The binder, an antibody Fv, covers a surface of a Mesorhizobium RNA ligase family protein where loops run beside short stretches of helix and strand, mixing hydrophobic side chains, acidic groups and exposed backbone. All structures and binding effects here are computed, not observed.

Target: MSKRAKVNGGRLEFIPPQIPTPVERLPEDEGWVHEANLDGYRTQLIINNGAVRLYSKNGRDWTTKYWPIALAVDLPCRTAILDGEVIVPGEQGAPDCPALEAAIWNEPSRLVFVAFDILHLDGRDLASLPLLQRKHALWQLIEPGLGKIQYSEHFQGSALAIFRTGGKMGLEGIISKRADSRYRSGPSETWLKAKYFEEADF

Starting design: VH: QVQLQQPGTELVNPGASLKMSCKTSGYTFTNYVMHWVKQTPGQGLEWIGAIIVYTGRTSYSQKFKGKATLTTDTSSSTAYMQLSSLTSEDSAVYYCARQRRRSFKYWGQGTSVTVSS VL: QIVLTQSPSSLAVSVGEKVTLSCKSSQSLFLLFALKNSLAWYQQKSGRSPKLLLHWASTRESGVPDRFTGSGSGTDFTLTISSVKAEDLAVYYCQQSYDNTITFGGGTKLEIK

The predicted pose of the binder on its target:
């Protein structure tokens, strides 16, 4: 029983992440929204009364490695738990993230945290809310900030149309999420992913 | 209802410093980023920098580092920009603009600065 | 250091004509995490502050007439006015917000014959 305790009722501990399920075909119906698959390092950012910590998907504390992101946190909240990925802008899509690993060691000022979910805000547990309500709260929180904390947009409509447009610009995959789903740790049927290479195999 | 009020005209001597104000109303001042933009007649718009009111953190265009200093007074909901060591090249209209979705929906009316040569 | 180049620098058209204004960026403005281009368009009438017309390259601000449309992606962007009115006399600017810095294009002056 040594898995990290889940956040229930607003406590500020690491929450094991929700894991998208790989699929060959993304859903087309209106109950889904779509986000870019960023192929970075899954990261949980925790703000606790001025203290900022960044955790890997396994709950390891990576705050020192991500120090430029930690210093750049300037959001209008006392406490928050953000779910997202650390990336190097313009370097997505490579297997094993070699540019990201090199930047972590040599150029951490290039790192950006891209948030796509929020699990806690100022004493409120948000994980039980529908995804779109969580993303709306996240957007409102991030918009007043600058720079290294970015918001991952979501889109309705055809995932294939998004692939065609994004593929010309280097998009490597899409995460489709049930718009009304709650956040739940572990493997998920409400978060689905497809990679461009898998979909376009010849 | 969002308003950004700036003084209309400033006439200043070369070498002096000038601190100009942008008084805000109609929104929660500390929840937004304030930007400053220079417009030279016939030259268009140049971004000077930004201040995150909540934290006081600033970011400047490289051209304006050492020239401009951005501050706020949250008790009066007012943003300030100070320009140092004025020259005739600093004669311009200066706007404050509030960020929304990484663009500027709300602008002050601008302060016209003339540095007498 | 992202440079935006607008063309033409000026043009004169008659009321009712279609106008196309160009903005070219020195690098792609496409944000993968937003699936959108970080570009805005402004209209500035003489003696007034700039007015935001479009953000995300093509998303019209509330209250902006339908005749204003934005298109393009990556490095090449276009503002189109489908049927110019006399009140559209202005300078039009593009602006990027791809990184922590902001740059504007040099502007296009639209005159009415």
């Amino acid at each position: 029983m040594s898995k990290r305790a889940k956040v229930n009722g607003g406590r500020l501990e690491f929450i094991p992440p929700q894991i998208p399920t790989p699929v060959e075909r993304l859903p087309e119906d209106e109950g889904w929204v779509h986000e870019a698959n960023l192929d970075g390092y899954r990261t949980q950012l925790i703000i606790n009364n001025g203290a900022v910590r960044l955790y890997s998907k396994n709950g390891r504390d990576w705050t020192t490695k991500y120090w430029p992101i930690a210093l750049a946190v300037d959001l209008p909240c006392r406490t928050a738990i953000l779910d997202g990925e650390v990336i190097v802008p313009g370097e997505q899509g490579a297997p094993d993230c070699p540019a990201l690993e090199a930047a972590i060691w040599n150029e951490p000022s290039r790192l950006v945290f891209v948030a796509f979910d929020i699990l806690h805000l100022d004493g409120r547990d948000l994980a039980s809310l529908p995804l779109l309500q969580r993303k709306h709260a996240l957007w409102q929180l991030i918009e007043p900030g600058l720079g290294k904390i970015q918001y991952s947009e979501h889109f309705q409509g055809s995932a294939l149309a998004i692939f065609r447009t994004g593929g010309k610009m280097g998009l490597e995959g899409i995460i489709s999420k049930r718009a009304d789903s709650r956040y739940r740790s572990g493997p998920s049927e409400t978060w689905l992913k497809a990679k461009y290479f898998e979909e376009a195999d010849f | 209802q969002v308003q950004l009020q700036q003084p209309g005209t400033e006439l200043v001597n070369p070498g002096a410093s000038l601190k100009m104000s942008c008084k805000t109303s109609g929104y929660t001042f500390t929840n937004y980023v304030m930007h400053w933009v220079k417009q030279t007649p016939g030259q268009g718009l140049e971004w000077i920098g930004a201040i995150i009111v909540y934290t006081g953190r600033t970011s400047y265009s490289q051209k304006f580092k050492g020239k401009a200093t951005l501050t706020t007074d949250t008790s009066s909901s007012t943003a300030y920009m100070q320009l140092s060591s004025l020259t005739s090249e600093d004669s311009a209209v200066y706007y404050c603009a509030r960020q929304r979705r990484r663009s500027f929906k709300y602008w002050g009316q601008g302060t016209s600065v003339t540095v007498s040569s | 250091q992202i440079v935006l180049t607008q063309s033409p620098s000026s043009l004169a058209v008659s009321v009712g004509e279609k106008v196309t204004l160009s903005c070219k960026s020195s690098q792609s403005l496409f944000l993968l995490f937003a699936l959108k281009n970080s570009l805005a368009w402004y209209q500035q009438k003489s003696g007034r502050s700039p007015k935001l017309l479009l953000h995300w390259a093509s998303t019209r601000e509330s209250g902006v007439p339908d005749r204003f449309t934005g298109s393009g992606s990556g490095t090449d962007f276009t503002l189109t006015i489908s049927s110019v009115k006399a009140e559209d006399l202005a300078v039009y600017y593009c602006q990027q917000s791809y990184d922590n810095t902001i740059t504007f294009g040099g502007g296009t002056k639209l005159e009415i014959k």

Numbering is sequential along each chain. Binder residues are marked VH or VL, and the parent is the best design so far.

## Round 1

The replacement is VH R101Y. The arginine rests against target W139, and its backbone hydrogen-bonds to target E143. The replacement is predicted to weaken binding greatly. No reliable pose emerges, so any reason is tentative: a rigid ring may fit poorly here.

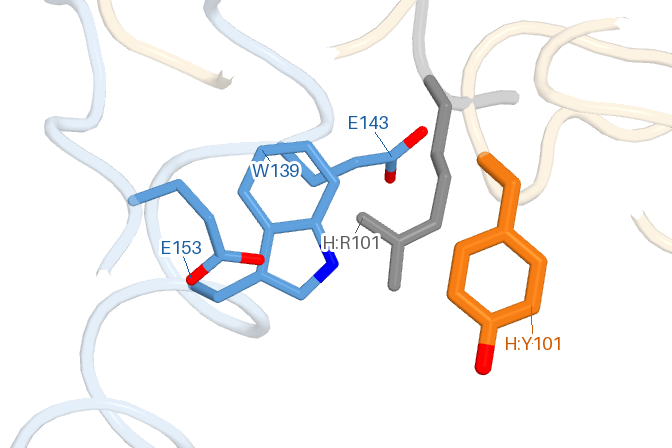
VH R101Y near target W139, E143 and E153, with the old side chain gray, the new one orange and target residues blue. In every panel, a dashed line is a polar contact in that particular model; a bond that most other predictions lack is treated as absent in the text.

## Round 2

VH R101E reverses the charge of the same arginine beside target W139 and E143. This variant is expected to bind far less avidly than the parent. Again the pose is uncertain. A carboxylate may be repelled by target E143.

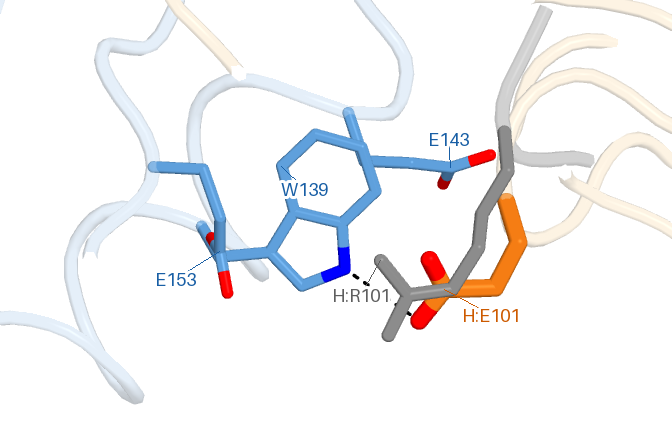
VH R101E near target W139, E143 and E153.

## Round 3

VH N31Q lengthens a residue that only grazes target P76 and P144. The change seems to do nothing to predicted binding, and the parent stays. Glutamine just brushes P144, suggesting a peripheral position.

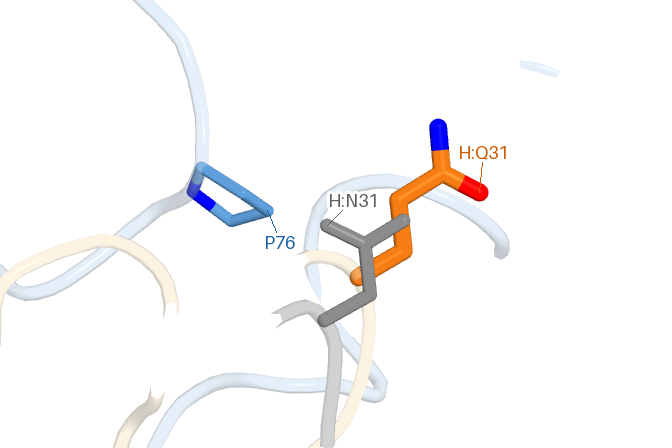
VH N31Q near target P76.

## Round 4

Next is VL F33W/A34M. The phenylalanine sits against target L38, V114 and Q150 and shares a backbone hydrogen bond with target E153, which the alanine also touches. The model suggests higher affinity, and this becomes the parent.

Tryptophan keeps those contacts, adds target I87 and S152, and hydrogen-bonds to Q150. Methionine reaches target W139 and Y151, while VH R101 loses W139. Both larger side chains probably fill spare room, though their contributions cannot be separated.

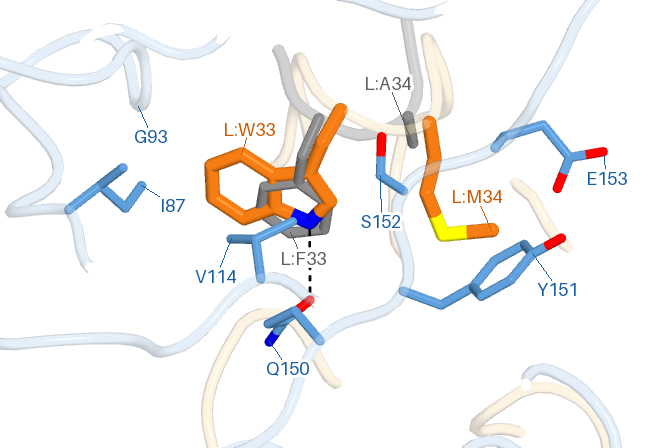
VL F33W/A34M near target I87, V114, Q150, Y151, S152 and E153.

## Round 5

In VH A50K/VL L35A, the alanine barely reaches target L146 and the leucine lies against target F155. Against the parent, predicted binding is far worse. The pose changes, and neither new residue holds a steady contact. Lost hydrophobic packing, an awkwardly placed lysine, or both could be responsible.

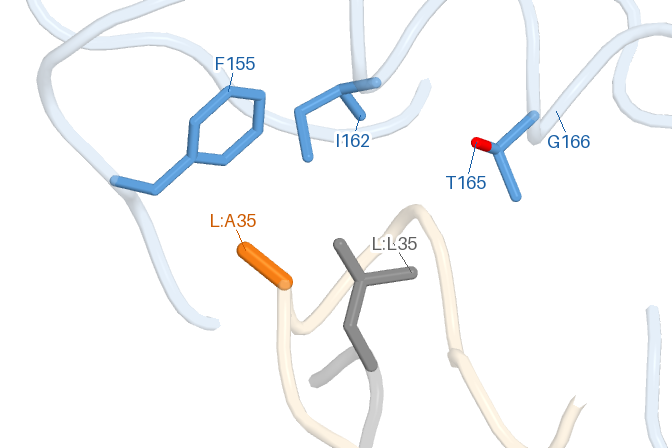
VL L35A near target F155, I162, T165 and G166.

## Round 6

VH Q99A/VL M34S replaces a glutamine that hydrogen-bonds to the target backbone at E143 and G145, and the methionine against target W139, Y151 and E153. The pair is predicted to weaken binding sharply. Alanine makes no lasting contact, and serine only skims target E153 and F155. Both seem too short to do their predecessors' work.

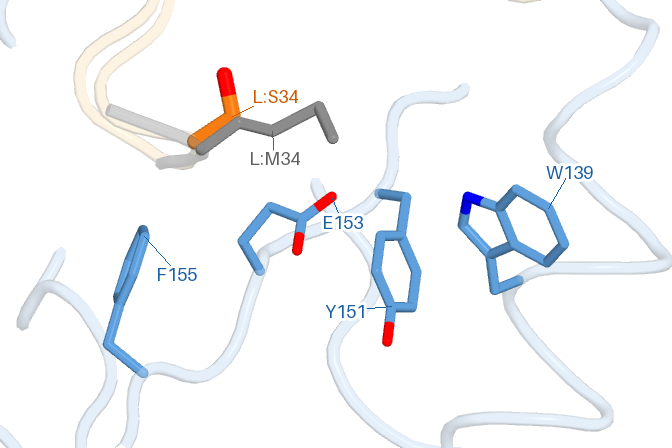
VL M34S near target W139, Y151, E153 and F155.

## Round 7

With VH R102Y/VL L32V, the arginine's hydrogen bond to target Q150 and the leucine's packing against target A94 and L171 are in play. The variant is predicted to bind less avidly than the parent. Valine keeps both neighbours, while tyrosine merely brushes target W139 and Q150. The lost hydrogen bond is a plausible cause, though smaller valine may contribute.

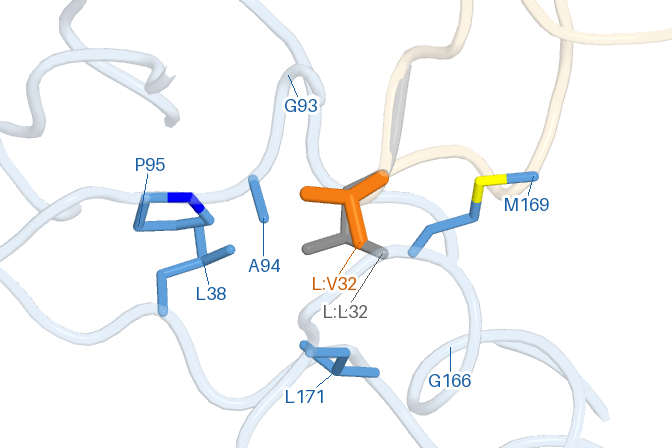
VL L32V near target A94, P95, M169 and L171.

## Round 8

VH R101M/VL M34R exchanges residue types between the arginine whose backbone bonds to target E143 and the methionine against target W139, Y151 and E153. The change seems to hurt predicted binding. VL R34 forms a salt bridge with E143 but loses W139, and VH M101 loses the backbone bond. The new charge pair apparently does not repay these losses.

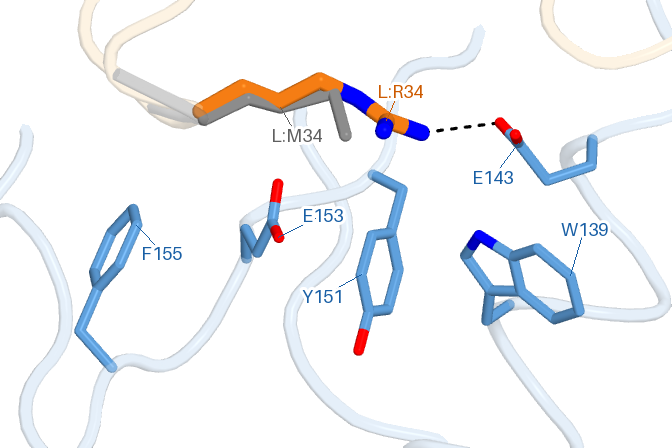
VL M34R near target W139, E143, Y151 and E153.

## Round 9

The pair is VL W33Y/N100T. Tryptophan lies among target L38, I87, V114 and S152 and hydrogen-bonds to target Q150; asparagine grazes target G147. The model suggests lower affinity than before. Tyrosine keeps the packing partners and backbone bond but loses the Q150 hydrogen bond, which may explain the drop. Threonine only brushes target L146.

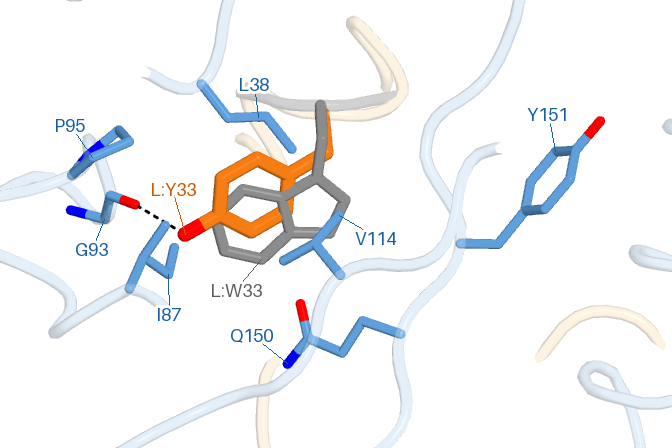
VL W33Y near target L38, I87, V114 and Q150.

## Round 10

VH R102V/VL Y98F replaces the arginine bonded to target Q150 and a tyrosine in light contact with target P89, G93 and Q150. Predicted binding comes out far worse than the parent's. Valine has no steady contact, and phenylalanine settles against G93. The pose shifts, pulling VH V33 and Y54 off target P144, P76 and C77. The two removed polar groups may help position the binder.

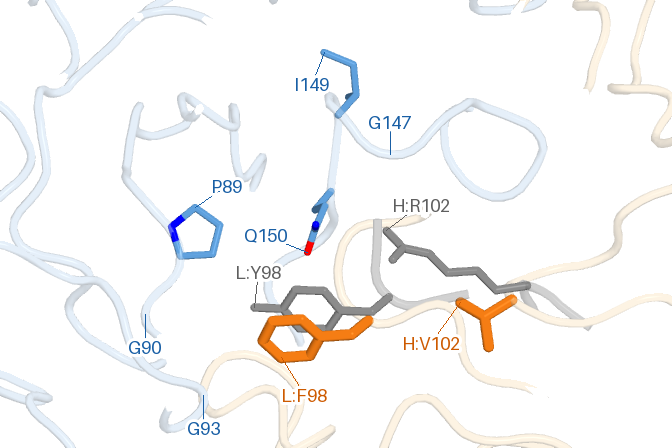
VL Y98F/VH R102V near target P89, G93, G147 and Q150.

## Round 11

VH I52M replaces an isoleucine resting on target D74 and L146. It is predicted to strengthen binding and is carried forward. Methionine touches D74 and target P76, while VH Y32 gains target P144 and VH Y54 hydrogen-bonds to the backbone of target R78. An unbranched, flexible side chain probably lets the neighbouring loops seat better.

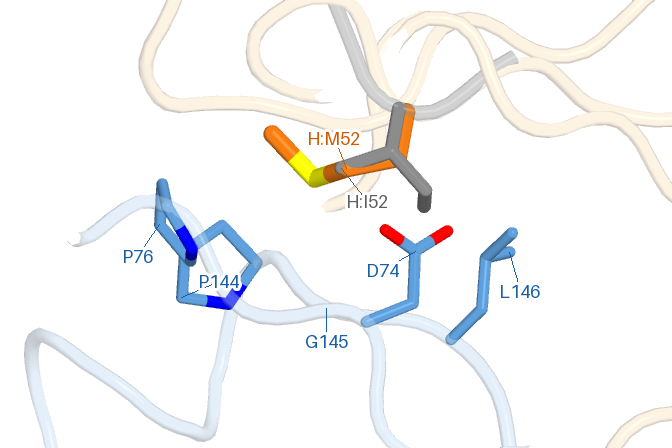
VH I52M near target D74, P76, P144 and L146.

## Round 12

In VH R101N/VL N100E, the arginine's backbone bonds to target E143, and the asparagine grazes target G147. This variant is expected to bind more avidly and becomes the parent. VH N101 keeps the backbone bond, so arginine is not essential there. VL E100 packs against G147 and forms a salt bridge with target K148, a plausible but unisolated source of the gain.

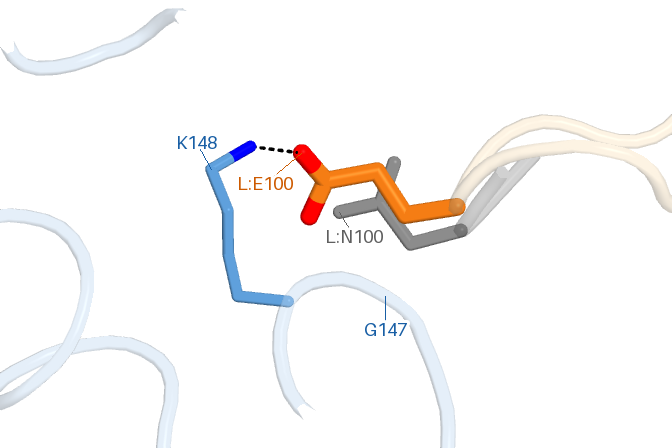
VL N100E near target G147 and K148.

## Round 13

VH Y32S/VL L32I changes a tyrosine against target P144 and a leucine against target A94 and L171. The change seems to help predicted binding, and both replacements are kept. Isoleucine adds target G170. Serine scarcely touches P144, but VH M52 now reaches both P144 and target L146. This repacking may outweigh the loss of a backbone hydrogen bond between VH V33 and P144.

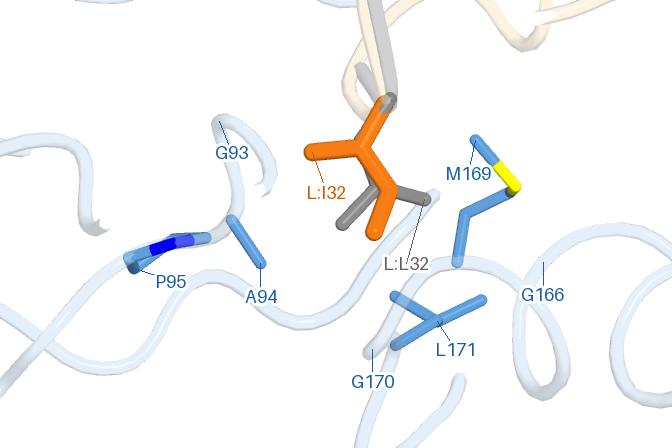
VL L32I near target A94, M169, G170 and L171.

## Round 14

VH R57F/R102I replaces two arginines. The first hydrogen-bonds to the backbone of target L71 and lies along target A72 and D74; the second now only skims target E143, G147 and Q150. The model suggests much lower affinity. The pose shifts, phenylalanine lands on target W67 and S109, and isoleucine finds no steady partner. Neither side chain can donate a hydrogen bond, which may leave the binder poorly anchored.

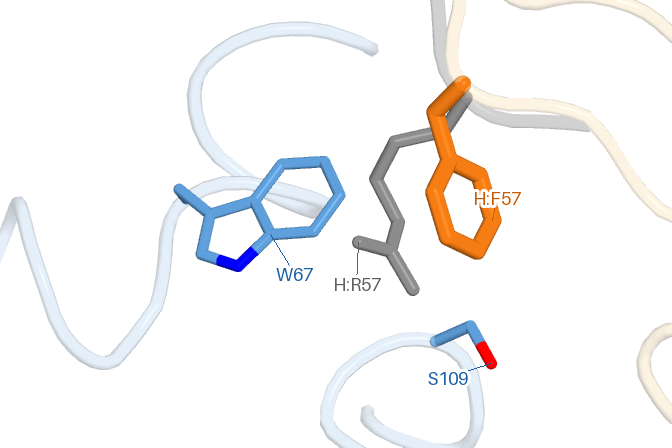
VH R57F near target W67 and S109, with the old binder laid onto the new pose.

## Round 15

VH Y54P/R57V changes that arginine at target L71, A72 and D74, along with a tyrosine that covers target P76 and C77 and bonds to the backbone of target R78. Against the parent, predicted binding is far worse. Proline makes no lasting contact, and valine keeps only D74. Losing both hydrogen bonds probably loosens this edge, and proline may also distort the loop.

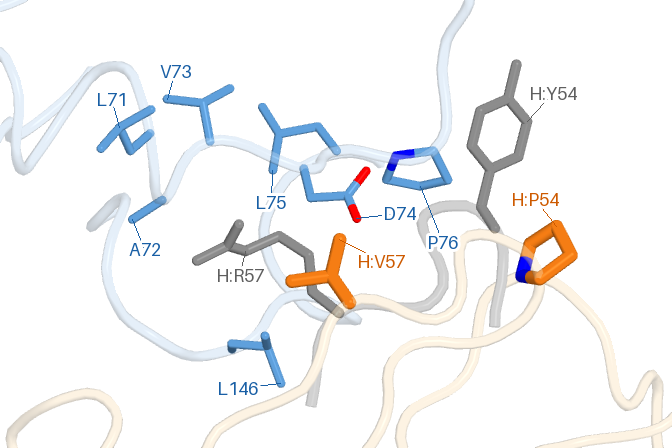
VH Y54P/R57V near target L71, A72, D74 and P76.

## Round 16

VH Q99K/VL M34A revisits the glutamine bonded to the target backbone at E143 and G145 and the methionine against target W139, Y151 and E153. The pair is predicted to weaken binding. Lysine only grazes E143 despite its opposite charge, and alanine barely reaches target E153 and F155. A new salt bridge from VH R100 to E143 apparently cannot offset the lost bonds and packing.

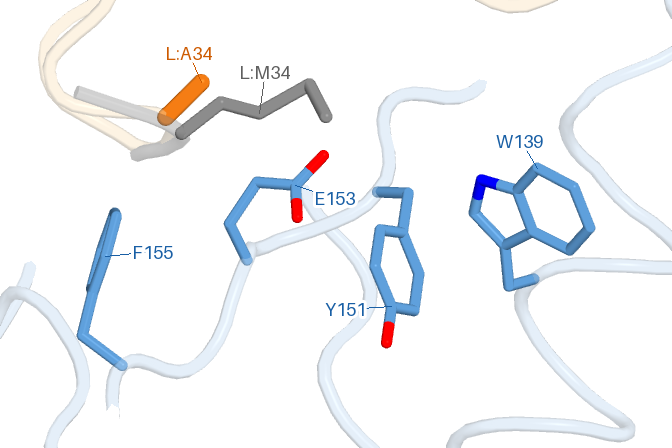
VL M34A near target W139, Y151, E153 and F155.

## Round 17

In VH M52H/T55A, the methionine spans target D74, P76, P144 and L146, and the threonine touches D74. The variant is predicted to bind less avidly than the parent. Histidine keeps only D74. The backbone of VH residues 55 to 57 gains hydrogen bonds to D74, but VH Y54 loses its bond to target R78. Reduced hydrophobic packing probably contributes.

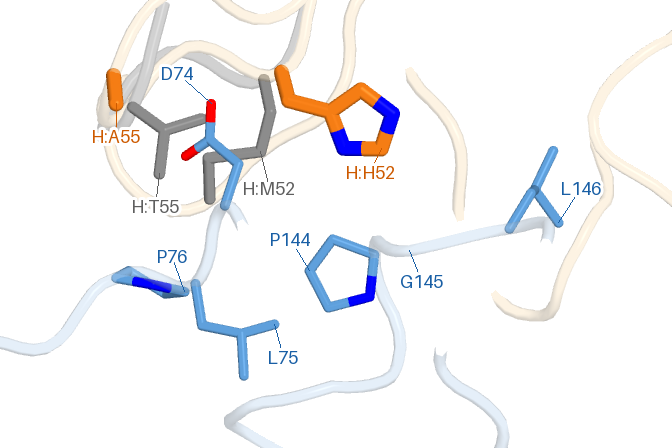
VH M52H/T55A near target D74, P76, P144 and L146.

## The resulting design

The best design comes from round 13 and carries VH Y32S/I52M/R101N and VL L32I/F33W/A34M/N100E. It is predicted to bind far better than the start, with a confidently modelled interface.

Final design: VH: QVQLQQPGTELVNPGASLKMSCKTSGYTFTNSVMHWVKQTPGQGLEWIGAIMVYTGRTSYSQKFKGKATLTTDTSSSTAYMQLSSLTSEDSAVYYCARQRNRSFKYWGQGTSVTVSS VL: QIVLTQSPSSLAVSVGEKVTLSCKSSQSLFLIWMLKNSLAWYQQKSGRSPKLLLHWASTRESGVPDRFTGSGSGTDFTLTISSVKAEDLAVYYCQQSYDETITFGGGTKLEIK

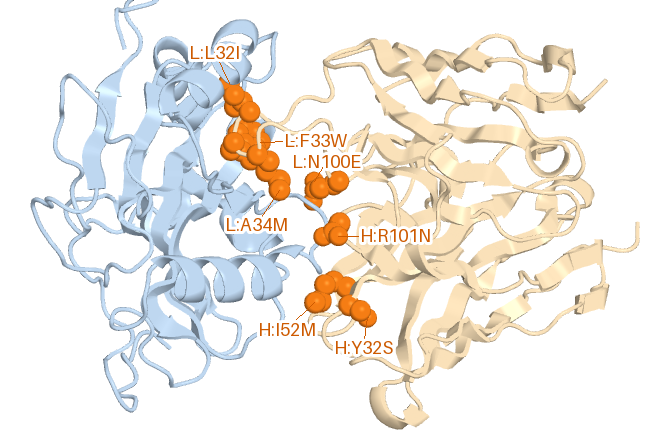
The whole final complex, target pale blue and binder pale orange, with side chains that differ from the start as orange spheres.

## What this target wants

The predictions favor large, hydrophobic side chains in the first VL loop: isoleucine at 32 against target A94 and L171, tryptophan at 33 among target L38, I87 and V114 with a hydrogen bond to target Q150, methionine at 34 against target W139 and Y151, and leucine at 35 on target F155. Glutamate suits VL 100 beside target K148, although the final model shows packing there rather than a salt bridge.

In VH, they favor flexible methionine at 52, between the target loops bearing P76 and P144. Around it, side chains hydrogen-bond to exposed target backbone: VH Y54 to R78, VH R57 to L71, and VH Q99 to E143 and G145. Asparagine or arginine at VH 101 preserves a backbone bond to target E143.

The predictions disfavor tyrosine or glutamate at VH 101, shortening VL 34 or 35, and replacing VH Y54, R57, Q99 or R102. Apart from the VH 101 results, these cautions rest on paired replacements, so individual effects remain uncertain.